Mutating a minibinder against a MarR family regulator

The starting design is a 94-residue minibinder that lays its third helix across a DNA-binding MarR family transcriptional regulator from Actinomycetes. All structures and changes in binding here are computed, not measured.

Target sequence: MMLRLPHNEVPRKMRYPSGMTDSSHDSLVDQVPRVARALRRRWAGLLQPWELSPHQARALRVVCTHEGSRLSDVAESLRIAPRSATEVVDILEYRGYVERTPHPHDRRATMVVATPKGRDVRAEIDRARQADAESFFAVLSDRERAALGRTLGKLLADD

Starting design: SKSEEAEILLAEFKAYILSQEEFKGDKQHDKDADKAIKKIEKYIKKLKKAEKAIEKVGDKDKKALKKLLKYEKYLAYEVKFVIYDFKDLLGGNQ

Predicted complex (target, then binder):
């Protein structure tokens, strides 16, 4: 597993004082990916009522965010191969969430647009995701949550 | 067949899981992997059922055949996405 943070800004493994347990010895470089995986795991489970995979839900969000997307734009936005973008759009179309239409000014291009059903599903999923995030972070006090947000903000500002 | 292709993908996926040295001994990883394997196995069962239905219908009902072929195709895509989603869970590698 590769770190995604700038190398010189990654916290080093902390040398613990005598008397600390091994479980308290976890470094941030190990903990952050574990938290990210926990969130992604919850996200995957959250989608069960709609029978969508995480990649399918992301694709639907991309299509809903843009007013008409080329398949190449979907692939680029999701950072997946063009073949995989075709497959995910095929499934979304089969489900009635998106449809393909000819590009109005470029007959070589196929546009992918969300249907009203697809937009409704995206909105339902967004609400469920927001509620799930509140639940996930509820173990933190308001103060802890605010401090975490500020600390993560410092790390992300280099982008 | 689509079910045979999915069986091959499942075997390759199991080998991939065993190759993840970083996660050896990680109980949550084992649970995540087991869930993914069971999901693929469920899709394979549906693929086999769809293949039997396709054989039974044959050319007798062109509308029913067309629907079954689409269903079979999309079940096969779902197997691929289970694998993609598991790899993305680990860190988004391909």
């Amino acid at each position: 597993m590769m770190l995604r943070l700038p190398h010189n800004e990654v916290p080093r493994k902390m040398r613990y004082p005598s008397g600390m347990t091994d479980s308290s010895h976890d470094s941030l470089v190990d903990q952050v990916p574990r938290v990210a995986r926990a969130l992604r795991r919850r996200w995957a489970g959250l989608l069960q009522p709609w029978e969508l995979s995480p990649h399918q839900a992301r694709a639907l969000r991309v299509v809903c965010t843009h007013e008409g997307s080329r398949l190449s734009d979907v692939a680029e936005s999701l950072r997946i191969a063009p073949r995989s973008a075709t497959e995910v759009v095929d499934i979304l179309e089969y489900r009635g969430y998106v449809e393909r239409t000819p590009h109005p000014h470029d007959r070589r291009a196929t546009m992918v647009v969300a249907t009203p059903k697809g937009r409704d599903v995206r909105a339902e999923i967004d609400r469920a995701r927001q509620a799930d995030a509140e639940s996930f972070f509820a173990v933190l006090s308001d103060r802890e949550r605010a401090a975490l947000g500020r600390t993560l903000g410092k790390l992300l500002a280099d982008d | 067949s689509k079910s045979e292709e999915a069986e091959i993908l499942l075997a390759e996926f199991k080998a991939y899981i065993l190759s993840q040295e970083e996660f050896k001994g990680d109980k949550q990883h084992d649970k995540d992997a087991d869930k993914a394997i069971k999901k693929i196995e469920k899709y394979i069962k549906k693929l086999k059922k769809a293949e039997k239905a396709i054989e039974k219908v044959g050319d007798k009902d062109k509308k029913a055949l067309k629907k079954l072929l689409k269903y079979e195709k999309y079940l096969a895509y779902e197997v691929k996405f289970v694998i993609y989603d598991f790899k993305d869970l680990l860190g988004g590698n391909q």

Along binder helix 3, Tyr74, Tyr77, Lys80 and Phe81 face the target helix carrying Glu87, Asp90, Ile91 and Tyr94. Binder Glu78 hydrogen bonds to target Gln56, and binder Asp85 to target Ser53 and His55. Binder Phe23, Gln28, Asp32 and Leu89 meet the target's basic patch of Arg37, Arg40 and Arg41. Every mutation is in the binder and is made on the best design so far.

The model suggests that Gln28 to Val with Lys80 to Arg leaves affinity lower than before. Arg80 keeps the salt bridge to target Glu87, but Val28 in helix 2 loses the packing against target Arg41, and binder Phe23 leaves target Arg37. New salt bridges to that arginine apparently do not compensate.

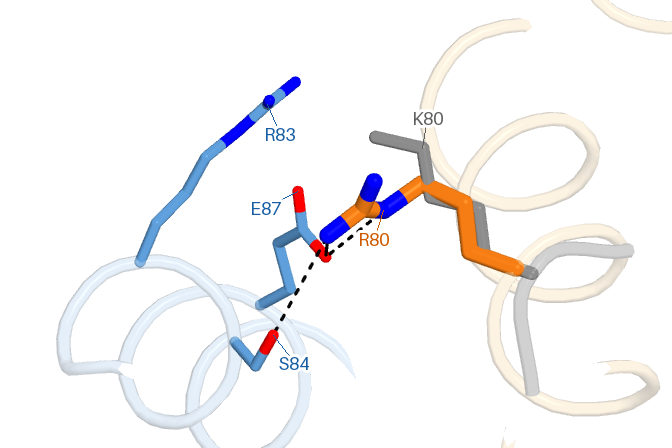
Lys80 to Arg near target Arg83, Ser84 and Glu87, with the old side chain gray, the new one orange and target residues blue. Here and below, any dashes link polar atoms that lie close in one sampled model; the text follows the consensus of the predictions, so the two can differ.

The mutant combining Glu22 to Met, Lys80 to Asn, Leu89 to Glu and Gly91 to Glu is predicted to bind far less tightly than the starting design. It cannot be placed reliably on the target, so its contacts are unknown. Removing the Lys80 charge and the leucine that rests against the target's arginines may both contribute.

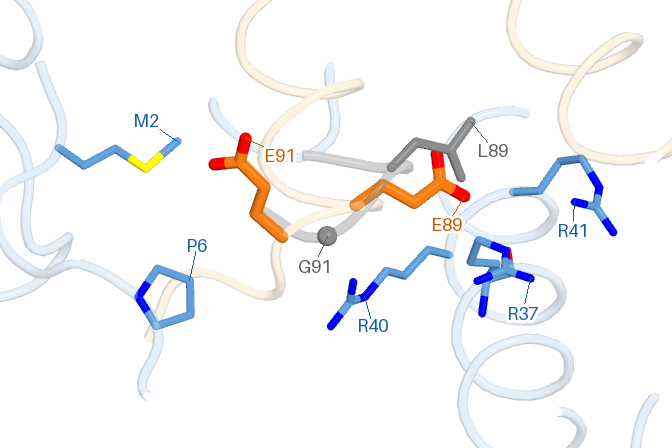
Leu89 to Glu and Gly91 to Glu, with target Arg37, Arg40 and Arg41.

For Leu18 to Ala with Tyr77 to Asn, the computed effect on binding is favorable. Position 18 in helix 1 has no lasting target contact either way. The smaller Asn77 still lies against target Glu87 and Ile91 but leaves target Asp90, perhaps making room for that residue's new salt bridge with binder Lys73. Binder Glu78 also gains packing against target Ile91. Both mutations are carried forward.

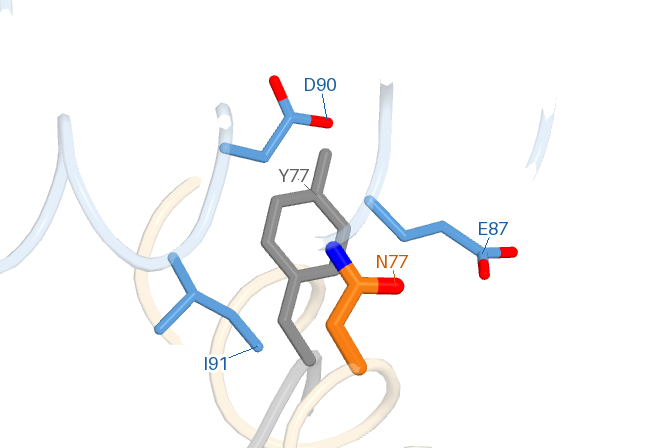
Tyr77 to Asn beside target Glu87, Asp90 and Ile91.

In this binder, Tyr71 to Met with Gln94 to Trp reduces predicted binding. Met71 touches target Tyr94 as the tyrosine did, though a flexible chain may cover that ring less well. At the binder's tail, Trp94 loses the glutamine's glancing contacts. Neither mutation is kept.

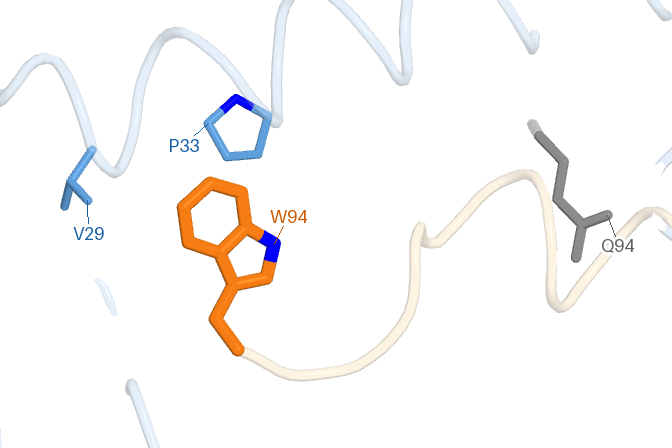
Gln94 to Trp with target Val29 and Pro33, the old binder overlaid on the new pose.

With Tyr74 to Met and Gly92 to Asp, modelled affinity is lower than for the best design so far. Met74 retains target Ile91 and Tyr94 but no longer reaches target Arg95, suggesting that the broad ring fits better. Loop residue Asp92 makes no steady contact, and binder Leu89 loses its backbone hydrogen bond to target Arg40.

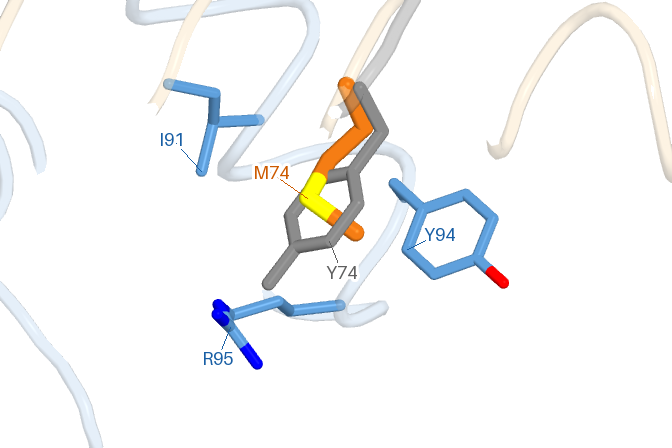
Tyr74 to Met beside target Ile91, Tyr94 and Arg95.

Leu89 to Met with Gln94 to Glu is expected to leave binding on par with the best design so far. Methionine reproduces the leucine's packing against target Arg40 and Arg41 and its backbone hydrogen bond, so another nonpolar side chain seems acceptable here. Glu94 does not engage the target. The pair is not adopted.

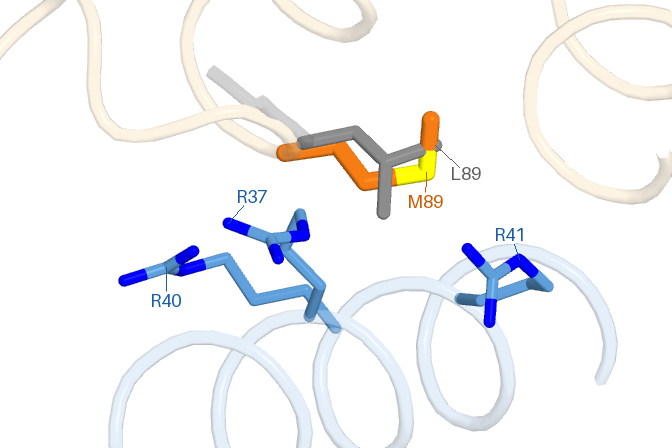
Leu89 to Met beside target Arg37, Arg40 and Arg41.

The model suggests that Asn77 to Asp with Phe81 to Ser raises affinity. Phe81 lay against target His55, Glu87, Val88 and Ile91. Now the pose shifts, and Ser81 hydrogen bonds to target Ser53 and Gln56. These bonds may outweigh the repulsion expected from placing Asp77 near target Glu87 and Asp90, though neither mutation is tested alone. Both are carried forward.

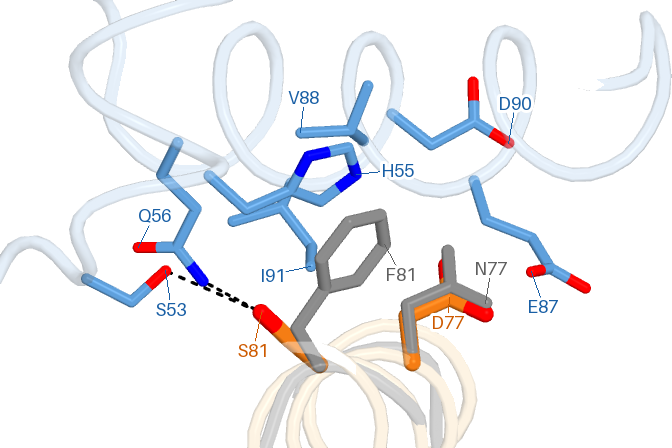
Phe81 to Ser and Asn77 to Asp, with target Ser53, Gln56, Glu87 and Asp90.

The mutant with Asp77 to Asn, Ser81 to Asn, Asp88 to Ser and Leu89 to Phe is predicted to bind about as tightly as the best design so far. Asn77 removes the like-charge pairing, and Phe89 keeps the leucine's contacts. However, Asn81 lacks the hydrogen bond to target Gln56, and the salt bridges from binder Asp88 to target Arg58 and binder Glu78 to target Arg95 disappear. Gains and losses may cancel, and the set is not kept.

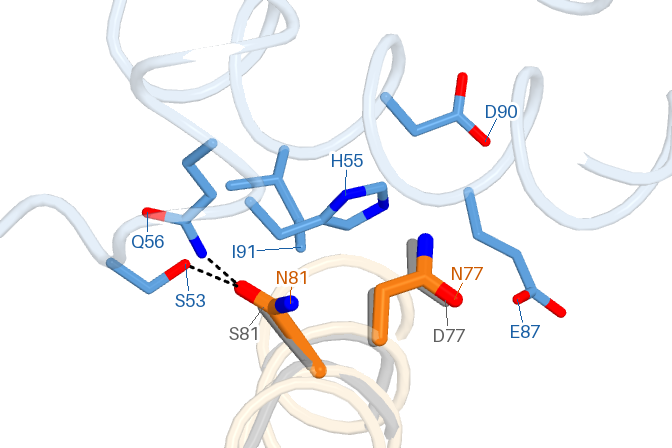
Ser81 to Asn and Asp77 to Asn, with target Ser53, Gln56, Glu87 and Ile91.

For Asp32 to Ser with Asp77 to Gly, the computed effect on binding is unfavorable. Ser32 gives up the salt bridge to target Arg41, Gly77 only grazes target Ile91, and binder Ser81 loses its bond to target Ser53. Removing the acid at 77 seems insufficient to offset these losses, and glycine also tends to destabilize helices.

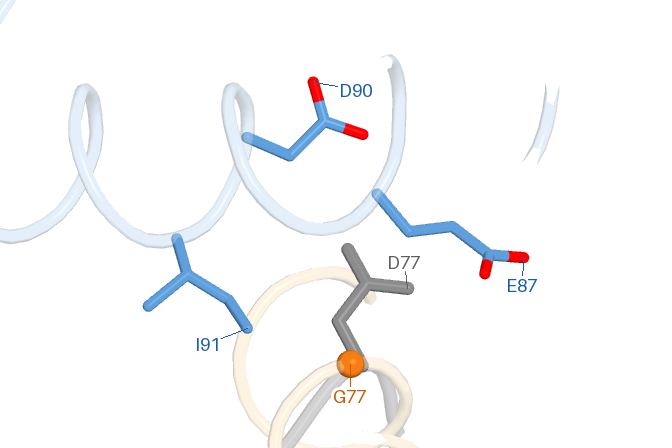
Asp77 to Gly beside target Glu87, Asp90 and Ile91.

Together, Ala11 to Glu, Glu41 to Lys, Asp77 to Asn and Gln94 to Glu boost predicted binding. Only position 77 contacts the target steadily. There asparagine keeps the packing against target Glu87 and Ile91 without bringing a negative charge to an acidic surface. That is a plausible cause, although the other three may contribute. All four are carried forward.

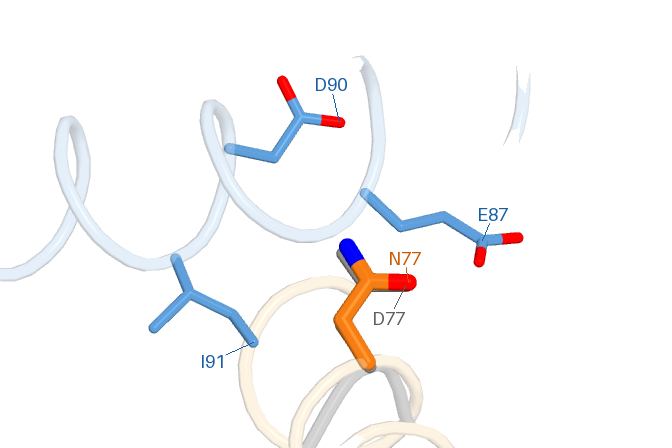
Asp77 to Asn beside target Glu87, Asp90 and Ile91.

With Asp32 to Glu, Asn77 to His, Lys80 to Leu and Asp85 to Glu, modelled affinity is much lower. Both longer acids keep their partners, and His77 adds a hydrogen bond to target Asp90. But Leu80 cannot form the salt bridge to target Glu87, while binder Tyr74 and Ser81 lose target Arg95 and Ser53, respectively. The larger side chains may disturb how helix 3 sits.

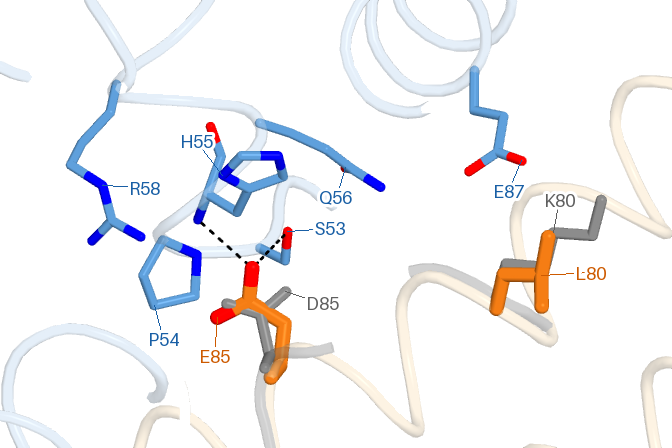
Asp85 to Glu and Lys80 to Leu, with target Ser53, Pro54, His55 and Glu87.

Asp32 to Gln with Asp85 to Arg is expected to make binding far inferior to that of the best design so far. Gln32 trades the salt bridge to target Arg41 for a hydrogen bond to target Gln48. Arg85 abandons the hydrogen bonds to target Ser53 and His55 for the backbone of target Glu51, and lies near the like charge of target Arg95. The binder shifts, and its Phe23 and Gln28 leave the basic patch.

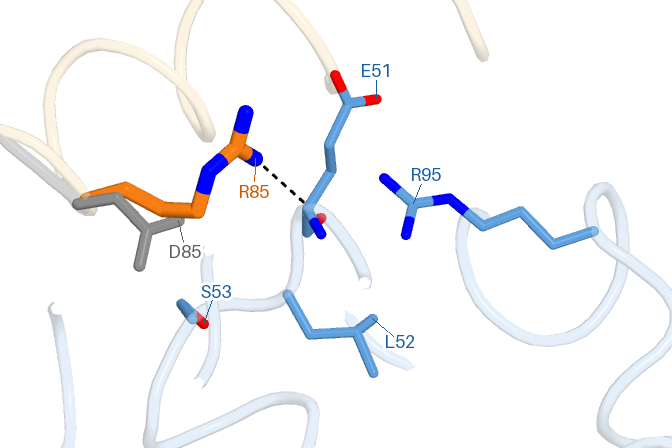
Asp85 to Arg with target Glu51, Leu52, Ser53 and Arg95, the old binder overlaid on the new pose.

The model suggests that Tyr74 to Gly with Asn77 to Ile leaves affinity much lower than before. Ile77 keeps the asparagine's contacts, but Gly74 loses nearly all the packing against target Ile91, Tyr94 and Arg95. Binder Ser81 also loses its hydrogen bonds to the target. As with Met74, the result points to a need for the ring.

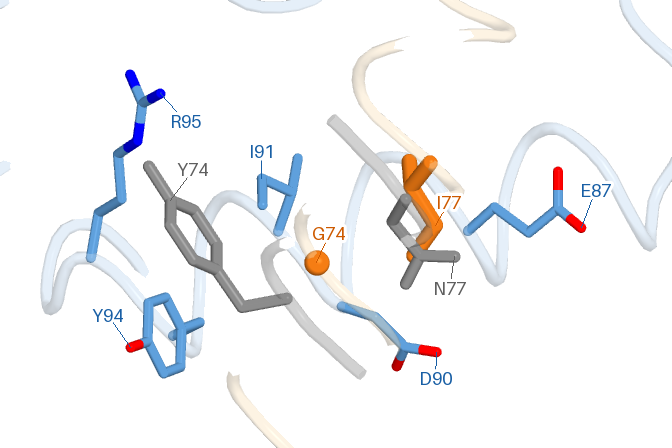
Asn77 to Ile and Tyr74 to Gly, with target Glu87, Ile91, Tyr94 and Arg95.

The mutant with Phe23 to Lys and Asp85 to Asn is predicted to bind less tightly than the best design so far. In the binder's loop, Lys23 replaces packing against target Arg37 with a like charge. Asn85 preserves the hydrogen bonds but no longer nestles against target Pro54 and His55. Either change could account for the loss.

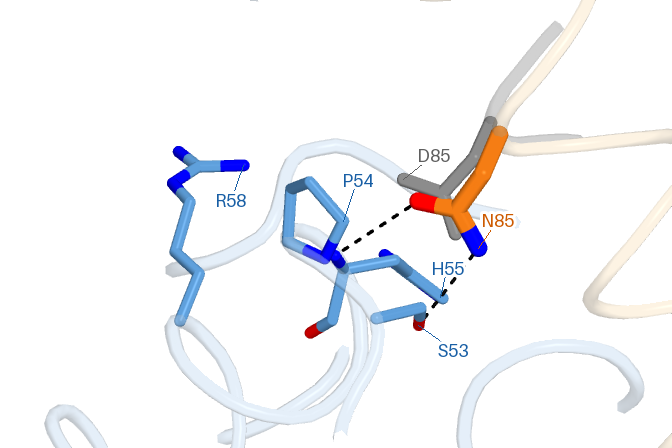
Asp85 to Asn beside target Ser53, Pro54, His55 and Arg58.

For Asn77 to His, Glu78 to Leu, Ser81 to Gln and Leu89 to Tyr, the computed effect on binding is strongly unfavorable. Leu78 and Gln81 rest against target Ile91, and the hydrogen bonds these positions made to target Ser53 and Gln56 are gone. New bonds from His77 to target Asp90 and from Tyr89 to target Arg41 apparently cannot replace that central network.

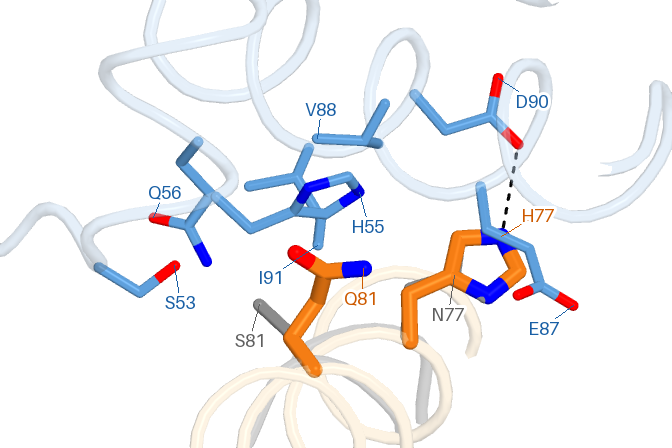
Ser81 to Gln and Asn77 to His, with target Ser53, Gln56, Asp90 and Ile91.

The best design overall carries Ala11 to Glu, Leu18 to Ala, Glu41 to Lys, Tyr77 to Asn, Phe81 to Ser and Gln94 to Glu. Its predicted binding is far better than that of the starting design, and its interface is modelled with confidence.

Final design: SKSEEAEILLEEFKAYIASQEEFKGDKQHDKDADKAIKKIKKYIKKLKKAEKAIEKVGDKDKKALKKLLKYEKYLANEVKSVIYDFKDLLGGNE

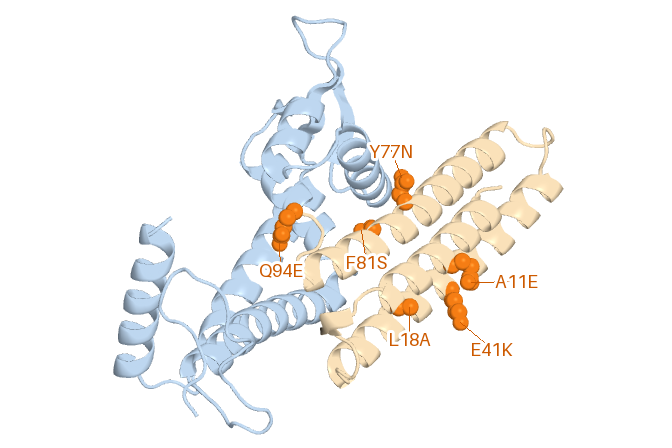
The final complex, with the target pale blue, the binder pale orange and side chains that differ from the start as orange spheres.

The predictions favor a binder helix with a polar center, where Glu78, a small Ser81 and a short, acidic Asp85 hydrogen bond to the target's Ser53, His55 and Gln56. On one side, they favor an aromatic Tyr74 over target Ile91, Tyr94 and Arg95, a compact, neutral Asn77, and Lys73 and Lys80 paired with target Asp90 and Glu87. On the other, the target's arginines are best met by nonpolar side chains at binder positions 23 and 89 and acids at 32 and 88.

Most of these preferences are inferred from combined mutations. With that caution, the predictions argue against removing the ring at binder position 74, placing positive charge at 23 or 85, dropping the salt bridges at 32 or 80, and trading the central hydrogen bonds for bulkier packing.